# Side-chain replacements in a minibinder for a Nostoc methyltransferase

The target was a type 11 methyltransferase from Nostoc.

Target sequence: MVGHKHNKLMYDKYGERYHLKRNNEEDNLWNEYLDIPSMTKLIKNNVNQRNVLDLGCGSGKFAAKVKSWGGNVIGLDQSSTMIEIARKEHPGIEFYVGIAEELPFGDKSFELIYSCLMVHYVKELSPLFAEVARVMQSFGKFIFSFHHPFDEVTNKLWNGSTYNVTMRPYFHNDEYRWNMFDDMELVSYHHTFDTIFTSLNENGFVVERLIEPTPNYSTRDKYPRFYERTSNYPSFCAISAIYLPGEELAKLSPSAN

Starting binder: MKKEEAKKELIKLLDELLKKGAKQYEVYETYRKASPGWKGLSEEEIIELQDINAKYLIEVRLADLGVWAKKNGLDPKEFLKKVREELN

This is the structural model for those sequences.
């Protein structure tokens, strides 16, 4: 849990500056051109009149989108500073302070749970996925984005015209550090794709779709270095998974009633 | 490469995975290894290939649920039929 305490302190300390950066396109390129479009594609048509959890909601910007699409959304984040901002910015949405591995919600509360760029902060995937499973209804969707496992182990150095890329060992599940901006250092954990899929499957989740977002071509002229990096090398990954727990599904059988 | 050739090649590879009882990760990995050959396809054509892969992701896991159902005293065909009905 060392990473949880550290990252909470960083978001609490820099929460207002982080929030302001999310409101400026040039300070928010990865969200604007990679994460938001792919997560919108996976979530938008699945939320109308459904009970939805924004897991790791930050200041509530995506939760507000889900509400505008007709979702009954609530948010949870470990940072009390981020939740204070979320409540102020979005007073029509309920927000809770808490950790993802111990949710303050009853079993089977949500038809959809989504998490934008939070899962890579979690050292132990199985406790996280077990808690998500506990609060999710059968046939519900868990939709989440995270740092791409290949990006976590690569260094990309600009040489004036393109990127020179080197790769560190992929098969080690290591802690890594990175900066959101110059003085906000965060702790994250590398997991292989095999570990991610296996942890989901062991907790009753079936991956139905995986997206590796790239920017649309229109960004090439406006943000050419960003386009060069993100059109050629992965940054994020988004997964849509369906909760299909065998034990609960057995109740569909006549012999189980 | 043309869309129809890409679809046929992908389906052939994914059918082999389904036949051998592959994990979902292997379905994703196979899709990703094939995708460089799709340079030049439109966004809509790529979505069709993504939909094919999504179908096989579901199917390899439903096969595992069928095995689980049998081990737990259920008829796997009837069990999976009901699961598929709920997914639709």
């Amino acid at each position: 849990m060392v990473g949880h305490k550290h990252n909470k302190l960083m978001y609490d300390k820099y929460g207002e500056r982080y929030h302001l950066k999310r409101n400026n396109e040039e300070d928010n390129l990865w969200n604007e051109y990679l994460d938001i479009p792919s997560m919108t594609k996976l979530i938008k048509n699945n939320v109308n009149q459904r009970n939805v959890l924004d897991l790791g909601c930050g200041s509530g910007k995506f939760a507000a989108k889900v509400k505008s699409w007709g979702g009954n959304v609530i948010g949870l984040d470990q940072s009390s500073t981020m939740i204070e901002i979320a409540r102020k910015e979005h007073p029509g949405i309920e927000f809770y302070v808490g950790i993802a591995e111990e949710l303050p919600f009853g079993d089977k509360s949500f038809e959809l749970i989504y998490s934008c760029l939070m899962v890579h902060y979690v050292k132990e995937l199985s406790p996280l996925f077990a808690e998500v499973a506990r609060v999710m209804q059968s046939f519900g969707k868990f939709i989440f984005s995270f740092h791409h496992p290949f990006d976590e182990v690569t260094n990309k150095l600009w040489n004036g015209s393109t990127y020179n890329v080197t790769m560190r060992p992929y098969f080690h599940n290591d802690e890594y550090r990175w900066n959101m901006f110059d003085d906000m250092e965060l702790v994250s954990y590398h997991h292989t794709f095999d570990t991610i899929f296996t942890s989901l499957n062991e907790n009753g989740f079936v991956v139905e779709r995986l997206i590796e977002p790239t920017p649309n071509y229109s960004t090439r002229d406006k943000y050419p270095r960003f386009y060069e990096r993100t059109s050629n090398y992965p940054s994020f990954c988004a997964i849509s998974a369906i909760y299909l727990p065998g034990e609960e599904l057995a109740k569909l059988s006549p012999s189980a009633n | 490469m043309k869309k129809e050739e890409a679809k046929k090649e992908l389906i052939k590879l994914l059918d082999e995975l389904l036949k051998k009882g592959a994990k979902q990760y292997e379905v994703y990995e196979t899709y990703r290894k094939a995708s460089p050959g799709w340079k030049g396809l439109s966004e809509e054509e790529i979505i069709e290939l993504q939909d094919i892969n999504a179908k096989y992701l579901i199917e390899v896991r439903l096969a595992d649920l069928g095995v689980w159902a049998k081990k737990n005293g259920l008829d796997p065909k009837e069990f999976l039929k009901k699961v598929r009905e709920e997914l639709n």

Every structure and outcome described here was computed, not measured.

## Contacts along the binder's helices

The first mutant combined Tyr28→Leu, Ile58→Leu, Phe79→Glu and Lys82→Gln. In binder helix 2, Tyr28 had packed against target Phe193, Phe197 and Leu210 and hydrogen-bonded to Glu212; the other three had touched target Glu208, Leu249 and Leu252, respectively. Against the incumbent, the best design so far, predicted binding was far poorer. No reliable pose emerged, and the loss of either aromatic ring may have contributed.

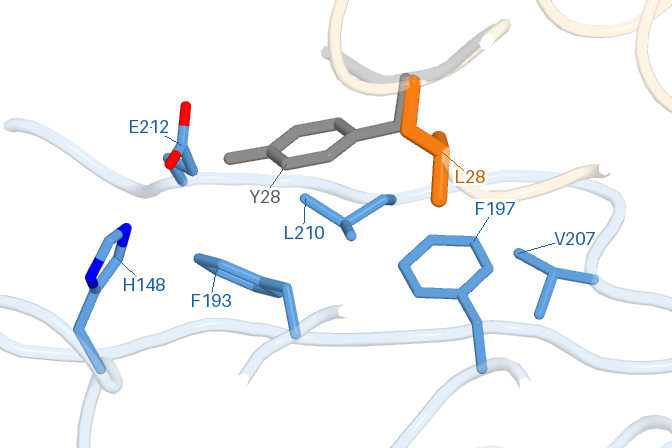
Tyr28→Leu, overlaid on the earlier pose near target Phe193, Phe197, Leu210 and Glu212, with the old side chain gray, the new one orange and target residues blue. Throughout, dashed lines are the polar contacts of just the one model drawn; the text counts only contacts that most of the models share.

Next came Arg32→Gln, Ala54→Tyr, Ile58→Tyr and Lys82→Thr. Arg32 had rested on target Phe150, Ala54 and Ile58 had lain by target Glu208, and Lys82 had hydrogen-bonded to the backbone of target Leu252. Binding was predicted to fall well below the incumbent's. The model could not place this mutant; two tyrosines a turn apart in helix 3 may have been too bulky.

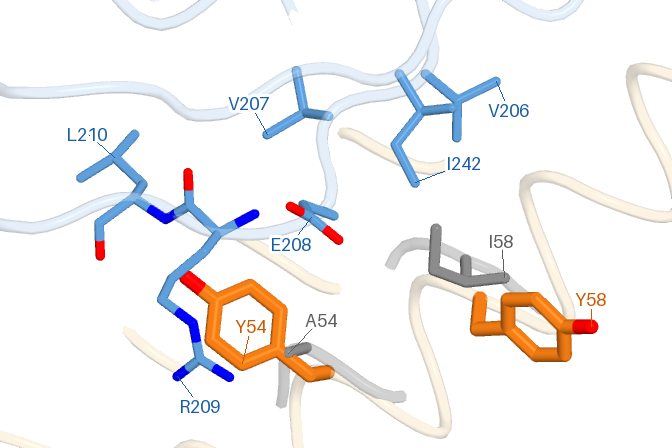
Ile58→Tyr and Ala54→Tyr, overlaid on the earlier pose near target Glu208 and Arg209.

Asp51→Ser, Ala54→Val, Arg61→Tyr and Phe79→Leu followed. Asp51 had formed a salt bridge with target Arg209, which Ala54 grazed; Arg61 had hydrogen-bonded to the backbone of target Asn201, and Phe79 had met target Leu249. Swapping these in gave a much weaker predicted binder. Its pose was uncertain, and the forfeited salt bridge was only one possible cause.

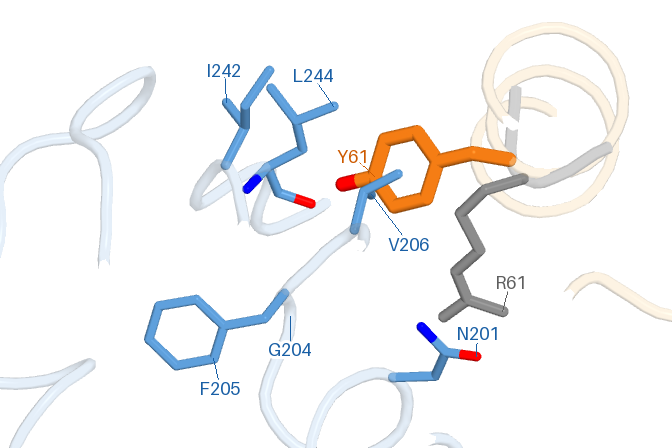
Arg61→Tyr, overlaid on the earlier pose near target Asn201, Val206 and Leu244.

Another mutant carried Asp15→Glu, Leu57→Phe, Arg61→Tyr and Leu74→Ile. Asp15 had no lasting target contact, while Leu57 had touched target Val207, Arg61 target Asn201 and Val206, and Leu74 target Ala250. The set was classed as affinity-enhancing in the prediction, and all four replacements entered the incumbent.

Binder Phe57 spread across target Phe197 and the strand from Val207 to Leu210. Tyr61 packed on target Val206 and Leu244, Ile74 reached target Pro254, and Glu15 stayed clear. Binder Phe79 gained contacts while Trp68 lost some. Broader aromatic packing plausibly outweighed the lost Arg61 hydrogen bond, although no replacement was isolated. Tyr61 had also appeared in the preceding mutant, so a combination's fate said little about each member.

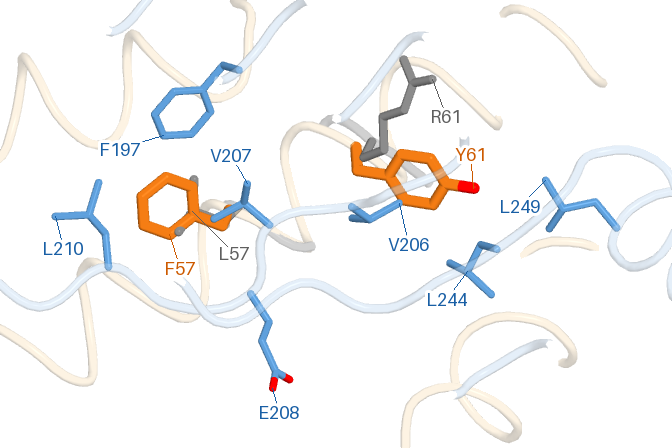
Leu57→Phe and Arg61→Tyr near target Phe197, Val206, Val207, Leu210 and Leu244.

## The target's aromatic patch and neighboring strand

Tyr25→Lys and Ala54→Glu altered residues that had packed against target Asp194 and Phe197, and target Arg209, respectively. The computed effect on binding was strongly negative, with no dependable pose. Although each new charge had an opposite charge nearby, that pairing may have been poor compensation for an aromatic ring.

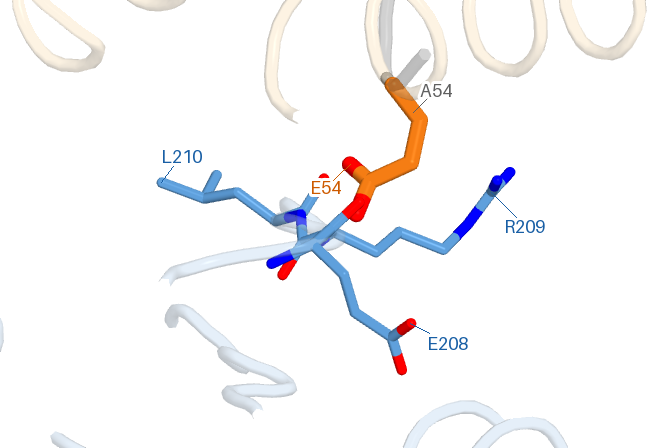
Ala54→Glu, overlaid on the earlier pose near target Glu208, Arg209 and Leu210.

Tyr28→Arg was paired with Leu65→Val. The tyrosine had contacted target Phe193, Leu210 and Glu212, and the leucine target Leu249. In predicted binding, the incumbent held a wide advantage. No convincing complex formed, perhaps because arginine suited the largely nonpolar site poorly or valine had too little reach.

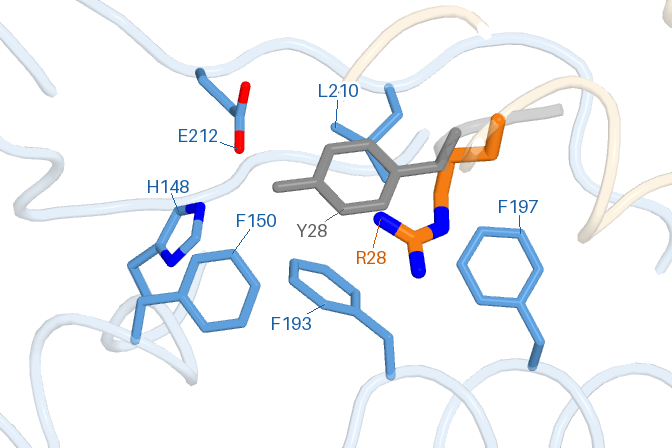
Tyr28→Arg, overlaid on the earlier pose near target Phe193, Leu210 and Glu212.

Tyr25→Met, Tyr28→Met, Ile58→Arg and Lys82→Trp changed both tyrosines facing the target's Phe193–Phe197 patch, along with residues touching target Glu208 and Leu252. Modelled binding was far worse than the incumbent's, and the placement was unreliable. Methionine preserved hydrophobicity but offered neither a flat ring nor a hydroxyl, which may have mattered.

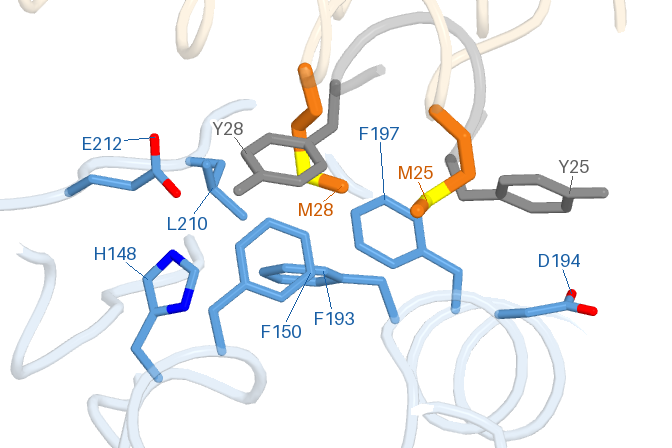
Tyr28→Met and Tyr25→Met near target Phe193, Asp194, Phe197 and Glu212.

With Tyr31→Leu and Ala54→Leu, the old residues had grazed target Glu212 and packed on target Arg209, respectively. The swap left a much weaker binder in the model. Leu31 made no persistent contact, while Leu54 touched target Arg209 and Leu210. These contacts did not explain the loss, though every mutant enlarging Ala54 had fared badly, always alongside other replacements.

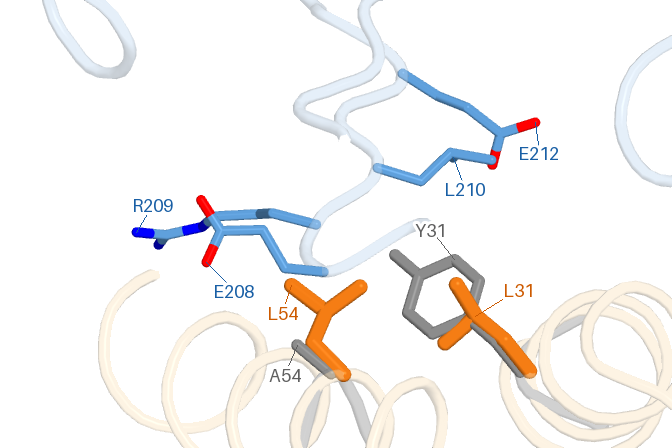
Ala54→Leu and Tyr31→Leu near target Arg209, Leu210 and Glu212.

## The target's C-terminal segment and its surroundings

Glu78→His and Glu86→Lys lay in binder helix 4, where Glu78 had lacked a stable contact and Glu86 had packed on target Phe139 and Leu252. The pair was predicted to enhance affinity, and both were carried forward. His78 now rested on target Pro254, while Lys86 kept its predecessor's partners. Ring packing against proline or the removal of two negative charges could have helped; the pair did not separate these possibilities.

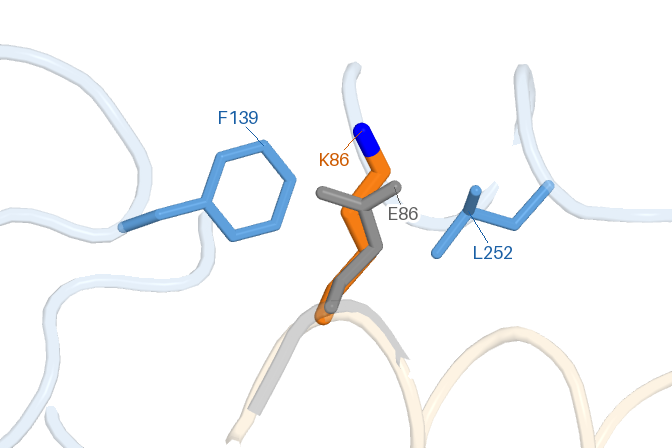
Glu86→Lys beside target Phe139 and Leu252.

Tyr61→Ile and Ile74→Gly replaced a residue spanning target Val206 and Leu244 and a loop residue brushing target Ser253 and Pro254. The expected effect on binding was sharply negative. Ile61 reached only Val206, Gly74 hardly met Pro254, and binder Arg32 lost a salt bridge to target Glu212. Reduced packing and a looser loop were both plausible causes.

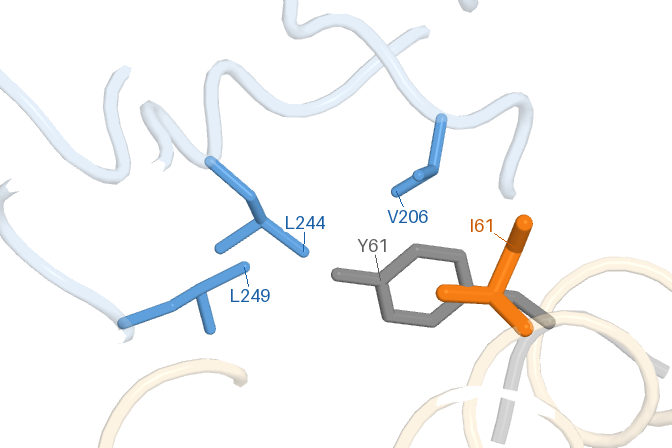
Tyr61→Ile near target Val206, Leu244 and Leu249.

## Around target Leu210 and Glu212

Tyr28→Arg was then made alone. In this incumbent, the tyrosine had hydrogen-bonded to target His148 and Glu212 and packed against Phe193 and Leu210. The predicted comparison heavily favored the incumbent, and the mutant had no trustworthy pose. This replacement was therefore sufficient for a large loss: a possible salt bridge to Glu212 apparently could not substitute for a ring with a hydrogen-bonding tip.

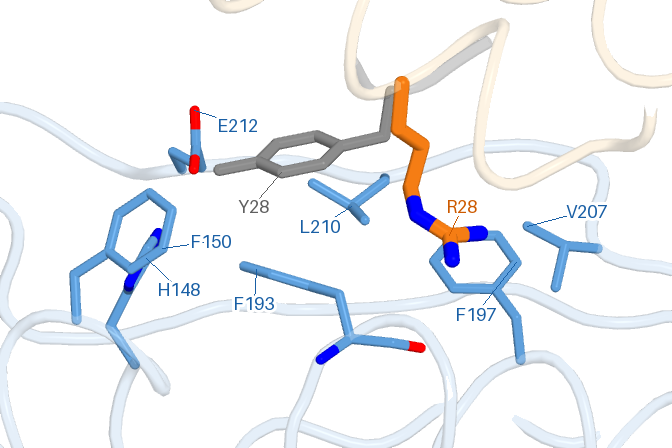
Tyr28→Arg, overlaid on the earlier pose near target His148, Phe193, Leu210 and Glu212.

Tyr28→Ile changed the same tyrosine, together with Leu87→Met at a residue touching target Ile242. Binding was expected to be much worse than the incumbent's. Ile28 packed on target Phe193, Phe197 and Leu210 but lacked the hydrogen bonds; Met87 added target Leu244, while binder Leu65 lost target Leu249. Nonpolar contact alone seemed insufficient at position 28, although Met87 could have shared the blame.

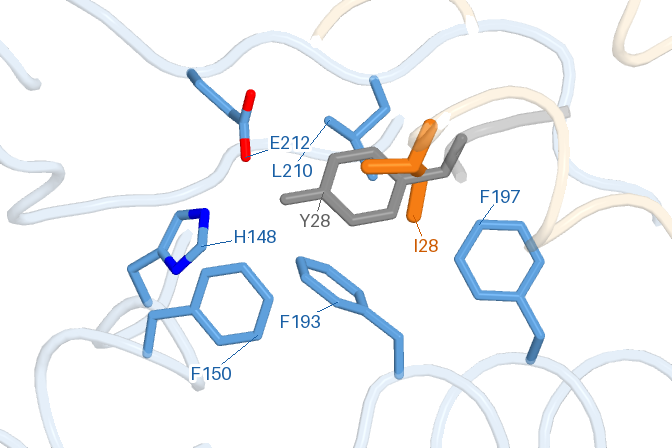
Tyr28→Ile near target His148, Phe193, Phe197, Leu210 and Glu212.

Asn53→Gln lengthened a helix 3 residue that had made no sustained target contact. This exchange produced a stronger predicted binder and was retained. Gln53 only skimmed target Leu210, too little to explain the gain; glutamine's greater preference for helices may have contributed.

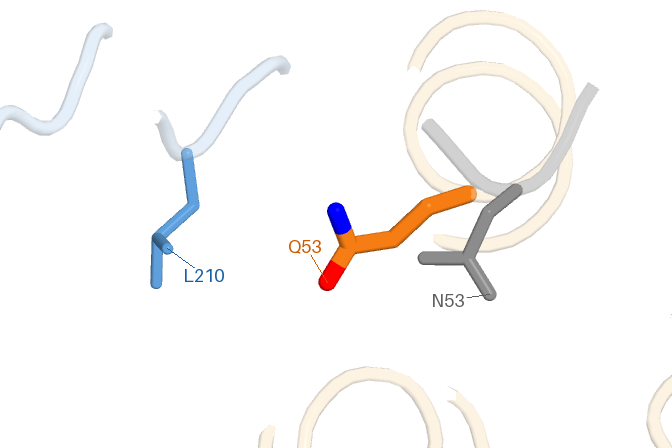
Asn53→Gln beside target Leu210.

## The target's strand and adjoining nonpolar surface

One mutant joined Tyr28→Arg, Gln50→Glu, Phe57→Tyr and Leu65→Val. Tyr28 and Phe57 had shared target Phe197 and Leu210, Gln50 had grazed target Lys41 and Arg209, and Leu65 had met target Leu249. The prediction marked it as severely affinity-lowering, without a credible pose. Because Arg28 alone had already caused a large loss, little could be learned about the others.

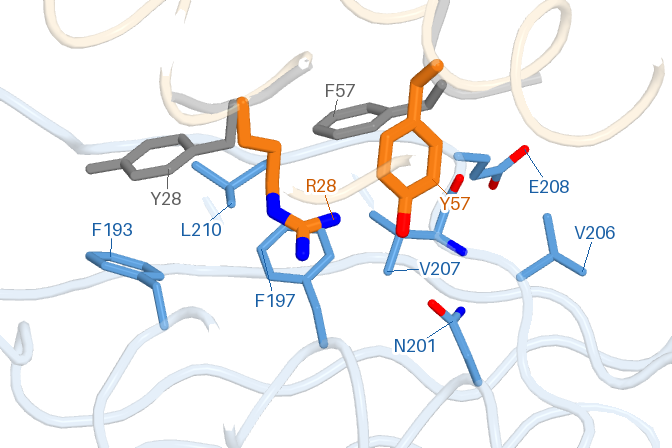
Tyr28→Arg and Phe57→Tyr, overlaid on the earlier pose near target Phe193, Phe197 and Leu210.

In Glu26→Asp, Arg32→Lys, Ala34→Ile and Phe57→Asp, the old Glu26 and Ala34 had no regular target partners. Arg32 had paired with target Glu212, and Phe57 had covered target Phe197 and Val207 to Leu210. The modelled effect on binding was markedly negative, and no pose was secure. A short, charged aspartate probably could not reproduce the ring's broad packing, though it was not tested alone.

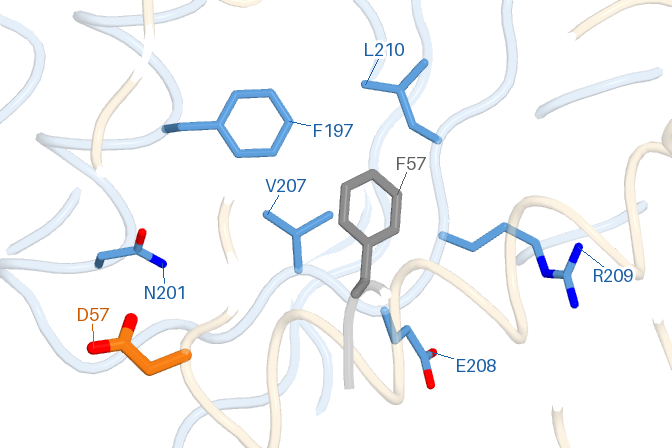
Phe57→Asp, overlaid on the earlier pose near target Phe197, Val207, Glu208 and Leu210.

Lys82→Leu replaced a helix 4 residue that by now only brushed target Leu252. Against the incumbent, predicted binding was roughly a tie, and lysine stayed. Leu82 did pack on Leu252, suggesting that extra nonpolar contact at this edge was worth little.

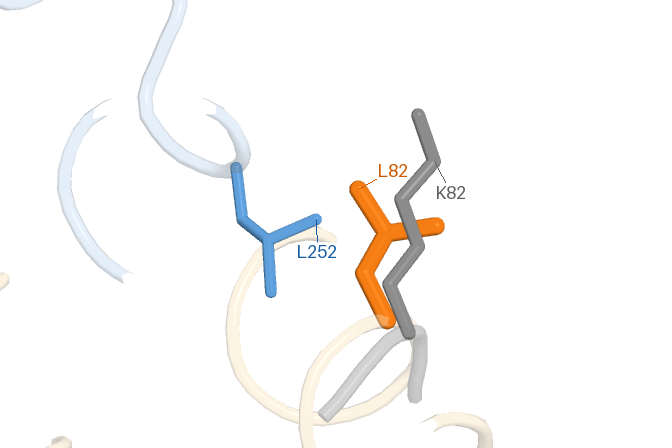
Lys82→Leu beside target Leu252.

Phe57→Arg, Leu65→Phe, Phe79→Leu and Leu87→Ile altered the ring over the target's strand and residues packing, respectively, on target Leu249, on Leu249 and Leu252 to Pro254, and on Ile242 and Leu244. Computed binding was far below the incumbent's. The pose was unresolved; introducing charge at position 57 and reshaping the nonpolar cluster may both have been costly.

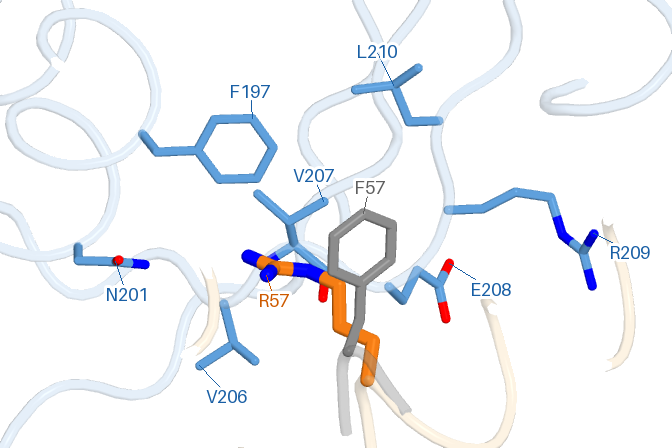
Phe57→Arg, overlaid on the earlier pose near target Phe197, Val207, Glu208 and Leu210.

## What the predictions favored

The best design carried Asp15→Glu, Asn53→Gln, Leu57→Phe, Arg61→Tyr, Leu74→Ile, Glu78→His and Glu86→Lys. It had a confidently modelled interface and far better predicted binding than the start.

Final binder: MKKEEAKKELIKLLEELLKKGAKQYEVYETYRKASPGWKGLSEEEIIELQDIQAKYFIEVYLADLGVWAKKNGIDPKHFLKKVREKLN

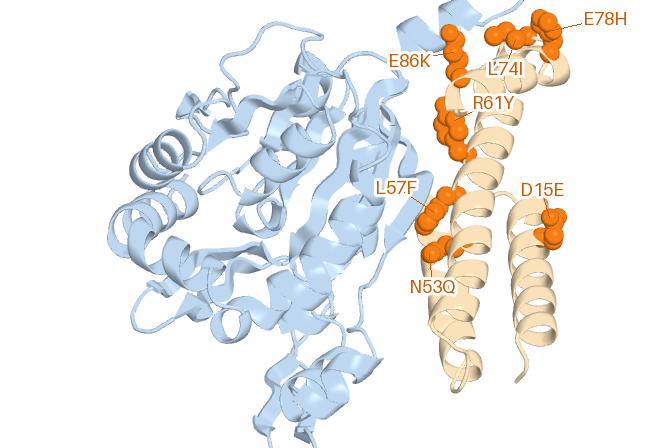
The final complex, with the target pale blue, the binder pale orange and side chains differing from the start shown as orange spheres.

The predictions favored aromatic side chains over the target's Phe193, Phe197 and Val206–Leu210 surface. Binder Tyr28, which combined packing with a hydrogen bond to target Glu212, had the clearest support. Tyr25, Phe57 and Tyr61 were supported only by combined replacements. Polar contacts bordered these rings: binder Gln24, never varied, hydrogen-bonded to target Asn201 and Val207, while binder Arg32 and Asp51 paired with target Glu212 and Arg209. Glutamine was preferred to asparagine at binder position 53.

Toward the target's C-terminus, the favored design packed binder Leu65, Ile74, His78, Phe79, Lys86 and Leu87 against a largely nonpolar surface including target Phe139, Ile242, Leu249, Leu252 and Pro254. Binder position 82 accepted lysine or leucine. The predictions argued against arginine at position 28 and, less directly, against exchanging the central rings for aliphatic or charged side chains, enlarging Ala54, or shortening the residues that covered the C-terminal segment.